A tryptophan on a strand of the target, an SMI1/KNR4 family protein from Bacteroidales, offered its broad ring to an 88-residue minibinder. All structures and outcomes here were computed, not measured, and real binding may differ.

Target: MEKLELIPNVSVGMFVLGDNINKYLNLPHTVEHIEDEYLSYDDYDFPEQYVSMWVENQKIDTIHCDRYCFWQNENLIGMSYDRFLLLIGGQQPDVEDVCYLPISRDRGQNHKVYDFEDFGLQIWVWRNKIRSVSITKYDSEE

Starting binder: MEEEKRRKKREKNAKLSPFVRFLMLLKNKGKNEESEKMIEVVKVFFSALMKEEDPEEVIEKIMKEFSDVDPEAIRNVIEFLLRRVKRR

In silico complex, binder last:
Amino acid sequence: MEKLELIPNVSVGMFVLGDNINKYLNLPHTVEHIEDEYLSYDDYDFPEQYVSMWVENQKIDTIHCDRYCFWQNENLIGMSYDRFLLLIGGQQPDVEDVCYLPISRDRGQNHKVYDFEDFGLQIWVWRNKIRSVSITKYDSEE
Amino acid sequence: MEEEKRRKKREKNAKLSPFVRFLMLLKNKGKNEESEKMIEVVKVFFSALMKEEDPEEVIEKIMKEFSDVDPEAIRNVIEFLLRRVKRR
Repeated sequence: MEKLELIPNVSVGMFVLGDNINKYLNLPHTVEHIEDEYLSYDDYDFPEQYVSMWVENQKIDTIHCDRYCFWQNENLIGMSYDRFLLLIGGQQPDVEDVCYLPISRDRGQNHKVYDFEDFGLQIWVWRNKIRSVSITKYDSEE
Repeated sequence: MEEEKRRKKREKNAKLSPFVRFLMLLKNKGKNEESEKMIEVVKVFFSALMKEEDPEEVIEKIMKEFSDVDPEAIRNVIEFLLRRVKRR
């Protein structure tokens, strides 16, 4: 398996934010088109890399990682939040929040949700460990 | 004219991004009944938000329509998404 190395605001492994998705279609994948009254986008899943992607107008908007996402040779997934803060030099999140994620009929997990906009990262933390990461380019001031 | 068009596009994208990212996350939690119900809740709420309906009235209607889902979970998720939309 090739290492999914994060380059903040640029890429995860071979997948480049903003690239045309057609560049990657030779890799095993599935796609689901989401169409609803106000929603229209493609959800790509690359099972060999354990990533999914929000694709709109054939361009990658967001990459979601729940198994492998490496930064400075350490996997962010499963890393303690305190360790992650050390790796980024103690930078505080731009947004800190809590969100309920359902697991079963009457059970769920309250995840801490942290946005690090300078790094293009949204971090989902449960029991002090990163459970998933969304990688995107946050809108700059325009 | 072009300034107004760009402003409307940014407002639409600001509302869309939090919802799409959350829907992706729910889908990745696996196929279970509770996640699928919450996906439906979020889609219904997003449609109502795009129609500019009052969020509190919509939450009450959603709690009635999805009476088999914990109303505190519904409110928590919707309020989370609203906070993200307002910040952007």

That tryptophan, W54, met L16, S17, V20, R21 and M24 of the binder's first helix. Binder F22 and F80 lay against target C99 and W124, with acidic target residues around the edges. Each mutant was compared with the parent, the best design up to that point.

## Mutant 1

With V20->M, K27->H, K29->W and E34->N together, predicted affinity fell. Binder W29 reached more of the target, including P102 and H111, but H27 lacked the lysine's salt bridges to target E32 and D43. Losing those charge pairs may have hurt, though no mutation was isolated.

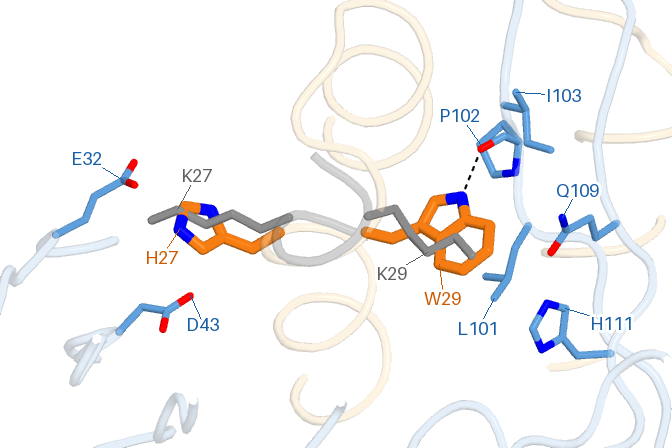
K29->W and K27->H near target E32, D43, P102 and H111, with old side chains gray, new ones orange and target residues blue. Throughout, dashed lines are the polar contacts of just the one model drawn; the discussion ignores those that don't recur across predictions.

## Mutant 2

V69->L raised predicted affinity. Neither side chain at this loop position made steady contact with the target, but binder E34 gained contacts with target Y100 and P102. The effect was presumably indirect, and the mutant became the parent.

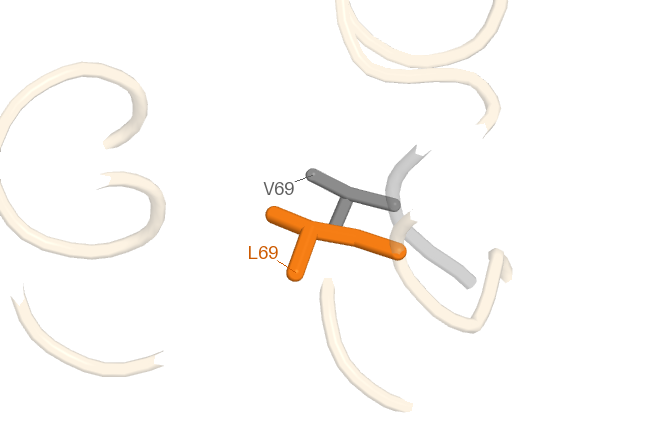
V69->L, with no target residue close enough to be drawn.

## Mutant 3

F46->R left predicted affinity about the same. The arginine gave up the ring's contact with target Y38 for a salt bridge to D36, while binder K51 lost target E37 and Y38. Gains and losses seemed to cancel, and the parent stayed.

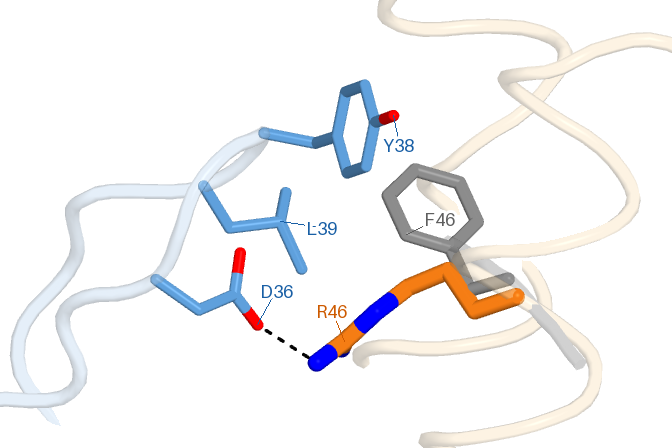
F46->R beside target D36, Y38 and L39.

## Mutant 4

N28->R was expected neither to help nor to hurt. A salt bridge to target D45 replaced a hydrogen bond to S52 and contact with H64, apparently an even exchange. It was not kept.

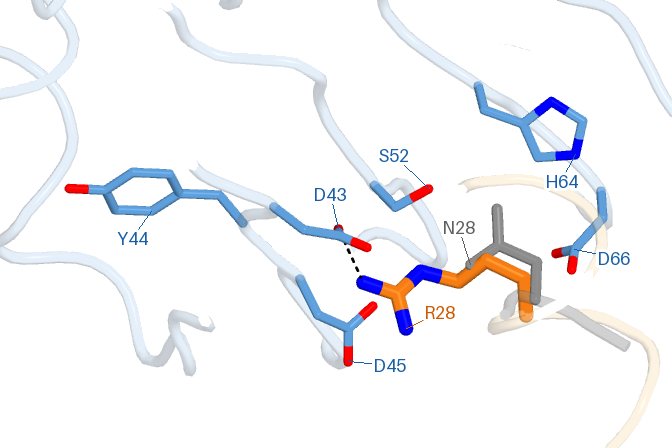
N28->R near target D45, S52, H64 and D66.

## Mutant 5

A73->Y was predicted to destabilize the complex. Both side chains touched target Y100, so the larger ring found no new partner. The contacts did not explain the decline.

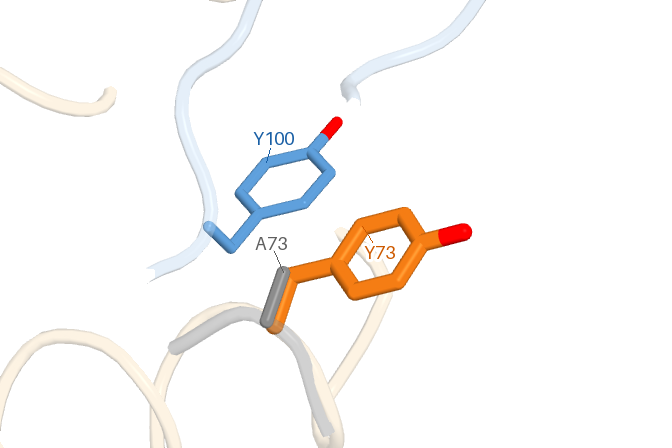
A73->Y next to target Y100.

## Mutant 6

Combining S17->R, R21->Q, N28->Y and K51->M made little difference to predicted affinity. Binder Q21 only grazed the target, but R17 took over the salt bridge to target D61, and Y28 hydrogen-bonded to D43. These gains may have offset the losses, which included binder K51's pairing with target E37. The parent was retained.

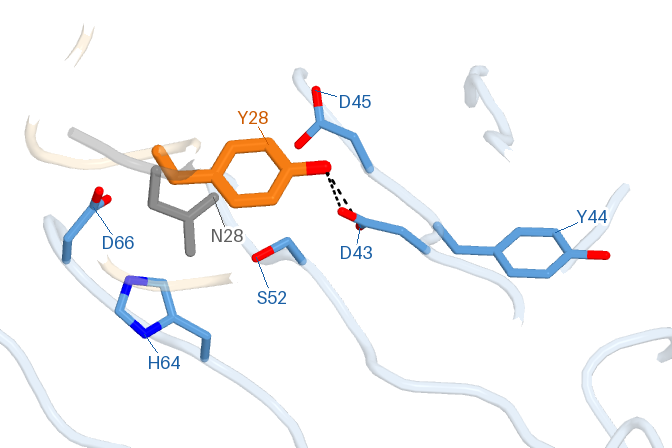
N28->Y near target D43, D45 and S52.

## Mutant 7

After S17->I, predicted affinity was lower. Isoleucine touched target W54 as serine had, while binder R21 lost W54, its salt bridge to D61 and its hydrogen bond to T62. The branched side chain may have disturbed its neighbor one turn along the helix.

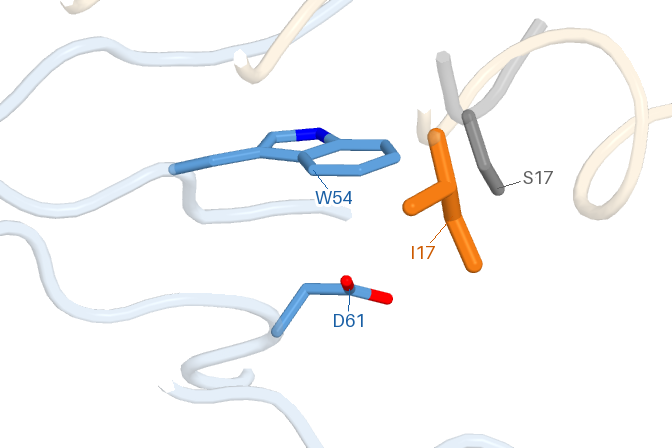
S17->I beside target W54 and D61.

## Mutant 8

The mutant carrying L25->T, N28->R, D68->E and D70->S was more likely to bind, by the model. Binder R28 now paired with both target D45 and D66 and touched H64. The smaller T25 kept only target W124, and binder R21 exchanged its links to W54, D61 and T62 for hydrogen bonds to S134. Neither loop mutation made steady contact.

Because N28->R alone had been neutral, the gain probably depended on its companions. All four passed into the new parent.

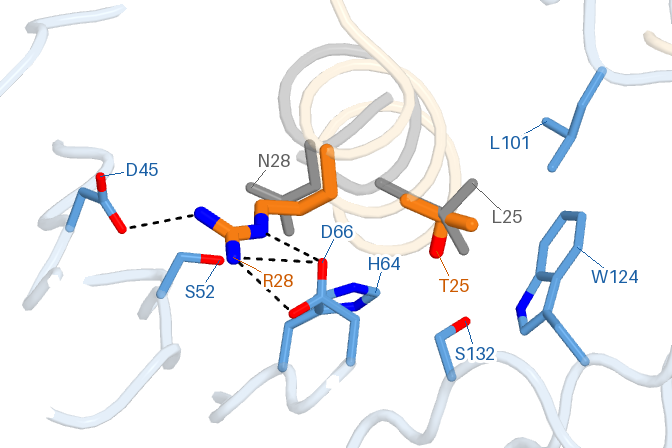
N28->R and L25->T near target D45, H64, D66 and W124.

## Mutant 9

F19->H lowered predicted affinity sharply. The phenylalanine had made no steady target contact, whereas histidine hydrogen-bonded to target D115 and Y138. However, the binder shifted, and its S17 and V20 came off target W54. The new polar bonds seemed poor compensation for that packing.

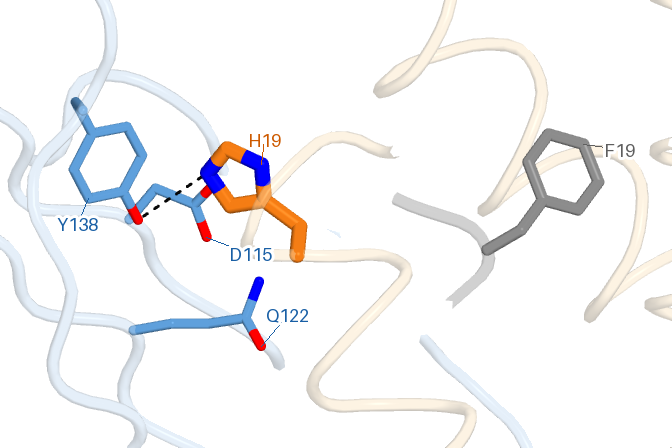
F19->H near target D115, Q122 and Y138, with the old binder laid onto the new pose.

## Mutant 10

In the current parent, F46->R was expected to hurt. Arginine again traded target Y38 for D36, but this time binder L16 also left target W54. That extra loss may explain why a once neutral mutation became costly.

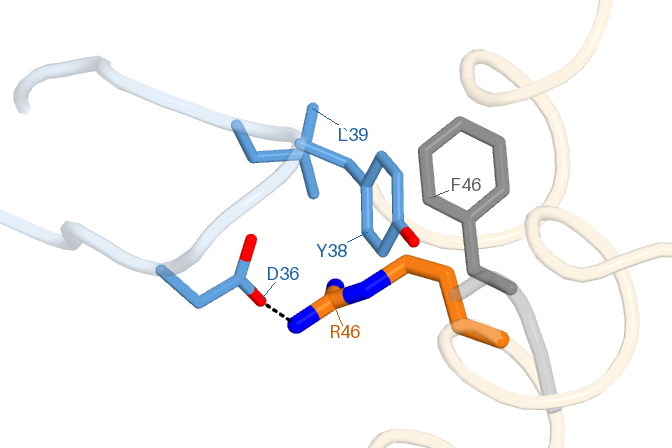
F46->R with target D36, Y38 and L39.

## Mutant 11

Predicted affinity rose with E34->D. The shorter acid kept its contact with target P102 and its hydrogen bond to the D106 backbone, and added contact with R105. Binder E33 also formed a salt bridge to R105. A closer fit to this loop plausibly outweighed the like charge of target D106 nearby, and the mutant became the parent.

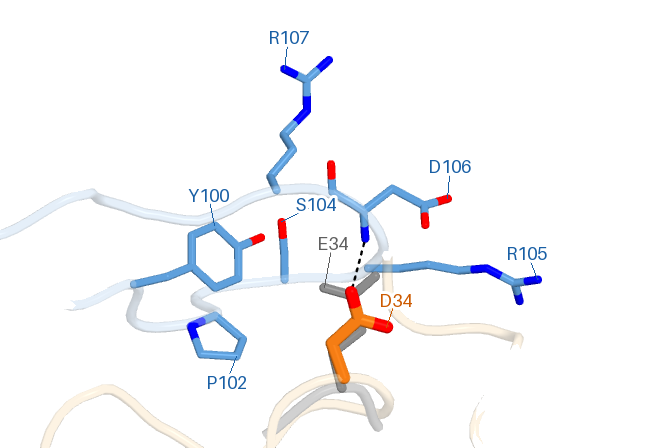
E34->D beside target P102, R105 and D106.

## Mutant 12

N13->E made the design less likely to bind, by the model. Asparagine had brushed target W54, E56 and D61, while glutamate held no steady contact, perhaps repelled by the two acids. Binder R21 also lost its hydrogen bonds to target S134.

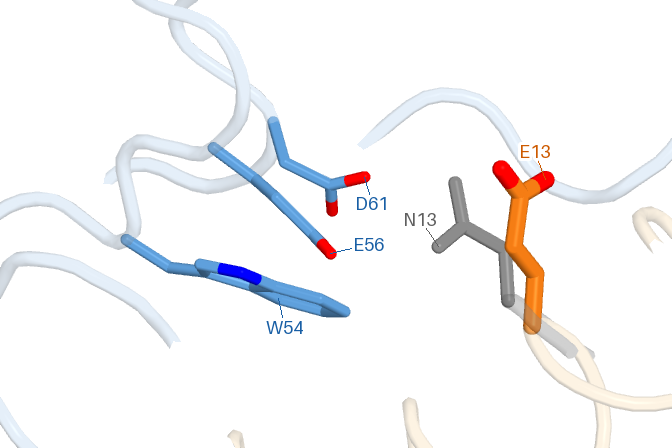
N13->E near target W54, E56 and D61.

## Mutant 13

F46->R, now made alongside D34, gave lower predicted affinity. The salt bridge to target D36 returned, but binder positions 46 and 51 both lost target Y38, and L16 again left W54. The charge pair had not produced a net gain in any parent.

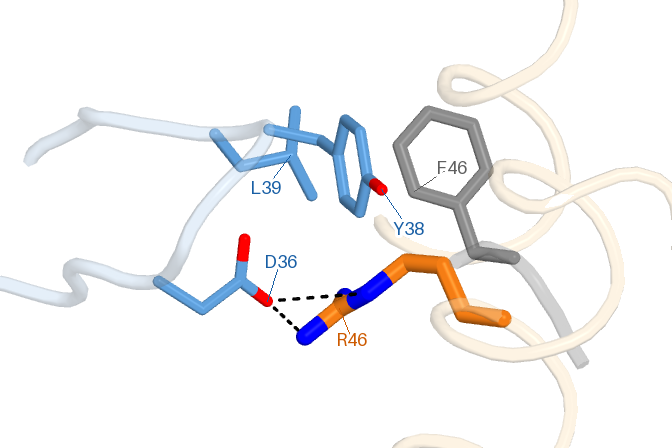
F46->R near target D36, Y38 and L39.

## Mutant 14

T25->N was predicted to destabilize the complex. Asparagine kept target W124 and added contact with H64 and a hydrogen bond to S132, so the contacts offered no clear explanation. Burying a polar amide may have cost more than its bond returned.

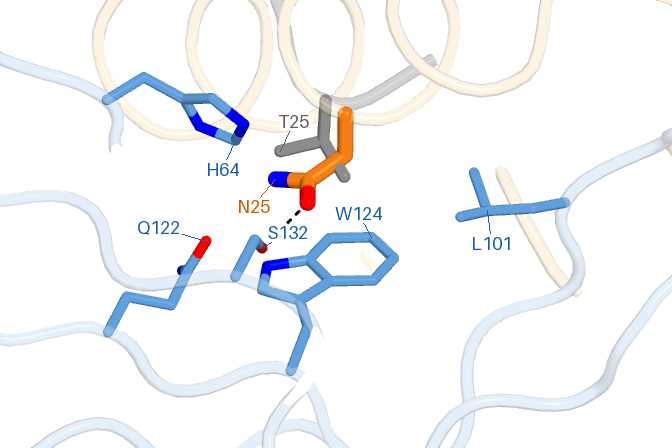
T25->N among target H64, W124 and S132.

## Mutant 15

With N76->E, predicted affinity fell steeply. Asparagine had hydrogen-bonded to the backbone of target V98 and Y100, while glutamate merely rested against Y100. An amide both donates and accepts hydrogen bonds, but a carboxylate only accepts, which probably suited this strand poorly. Binder F22 also lost target W124.

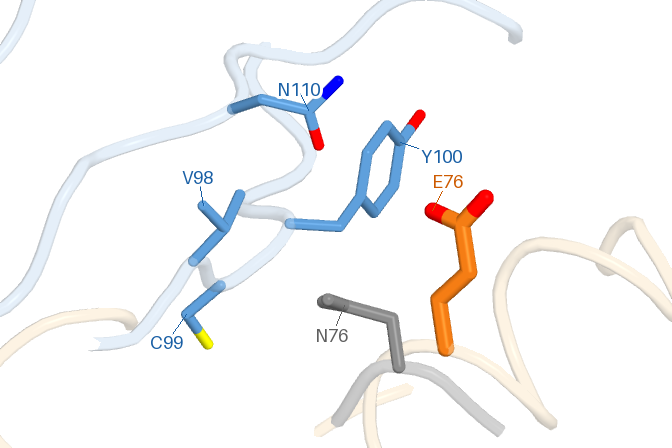
N76->E along target V98, C99 and Y100.

## Mutant 16

Together, L26->M, F46->L, F80->W and R88->Q were expected to hurt. Binder W80 kept the phenylalanine's partners and added a hydrogen bond to target D97, and L46 still touched Y38. However, M26 lost target L101, Q88 lost Y138, and binder L16 left W54. No single mutation could be blamed.

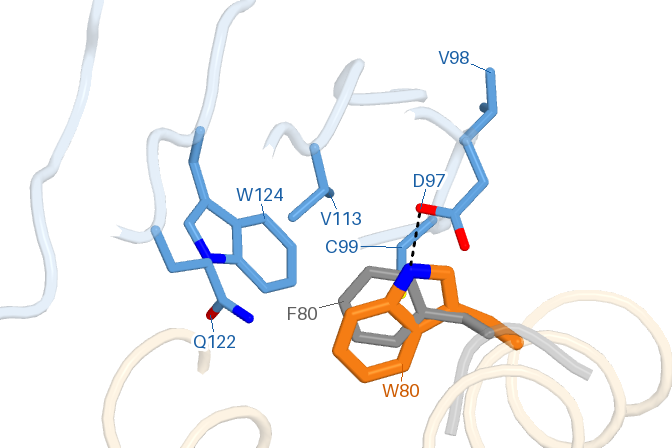
F80->W against target D97, C99, V113 and W124.

## Mutant 17

Predicted affinity was much lower after R21->H. Arginine had hydrogen-bonded to the target's G120 and S134 backbone and to the S134 and Y138 side chains. Histidine stayed in the area but made none of these bonds, probably lacking the reach and the spread of donors. Binder L16 and S17 also lost target W54.

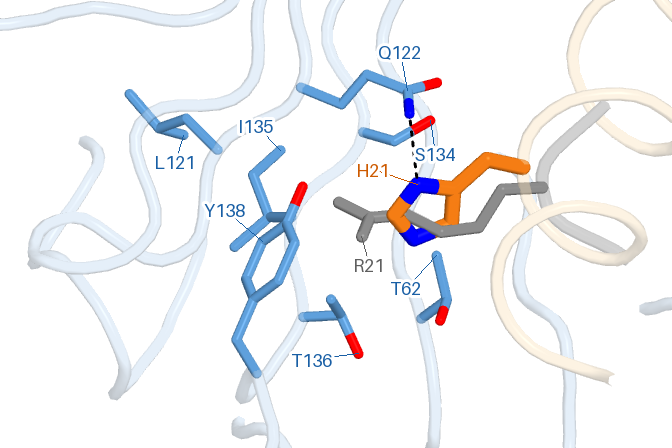
R21->H near target Q122, S134, T136 and Y138.

## Mutant 18

R21->Y, M24->E, T25->W and R88->W were together predicted to destabilize the complex greatly. The binder shifted, and Y21 lacked the arginine's hydrogen bonds. Binder E24 gave up target M53 and W54, bonding to Y41 but sitting near the like charge of D43. Binder W25 left target W124 for L101, and W88 only skimmed Y138. Any of these could have contributed.

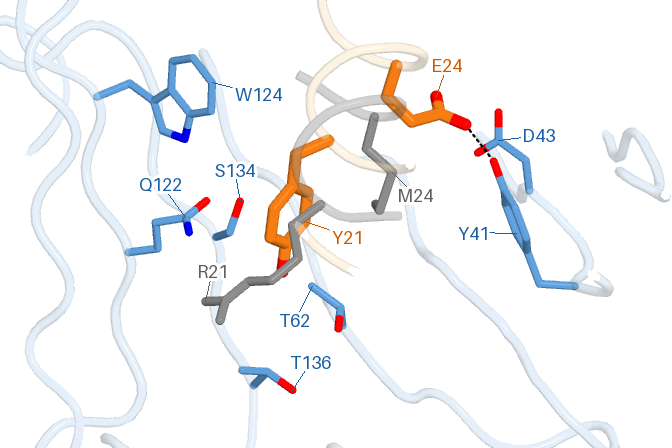
R21->Y and M24->E near target Y41, D43, W124 and S134.

## Mutant 19

M24->F caused a large drop in predicted affinity. The ring kept target M53 and W54 and added D43, S52 and H64, yet binder R21 lost its hold on S134 and T136. A rigid ring may have fitted less well than flexible methionine, displacing the arginine.

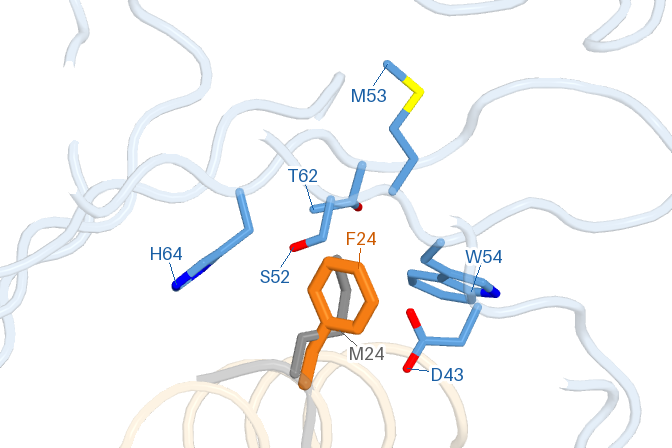
M24->F among target D43, M53, W54 and H64.

## The resulting design

Mutant 11 was the best overall, carrying L25->T, N28->R, E34->D, D68->E, V69->L and D70->S. Its predicted affinity was far higher than that of the starting binder, and its interface was modelled with confidence.

Final binder: MEEEKRRKKREKNAKLSPFVRFLMTLKRKGKNEDSEKMIEVVKVFFSALMKEEDPEEVIEKIMKEFSELSPEAIRNVIEFLLRRVKRR

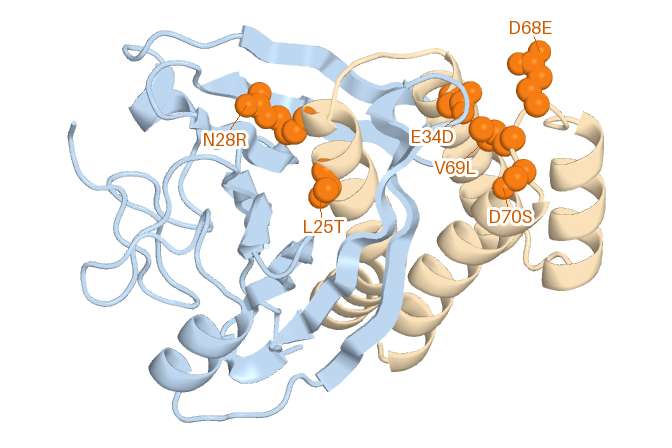
The final complex, with the target pale blue, the binder pale orange and side chains that differ from the start as orange spheres.

## What the target wanted

The predictions favored nonpolar cover for the target's aromatic residues. Binder L16, V20 and a flexible M24, joined by a small S17, covered target W54. Binder F22 and F80 met target C99 and W124, and F46 met Y38.

Among polar residues, they favored side chains with the right reach and bonding pattern: arginine at binder position 21 for target S134 and its surroundings, asparagine at 76 for the V98 and Y100 backbone, and aspartate at 34 for the loop around R105. Binder K27, R28, R83, R84 and R87 answered the acidic rim, with R28 accepted as part of a group that included T25.

The predictions disfavored acids at binder positions 13 and 76, rings at 21, 24 and 73, isoleucine at 17, histidine at 19 and asparagine at 25. Extra contacts often came with lower predicted affinity, especially when the binder also lost packing on target W54 or the hydrogen bonds of its own R21.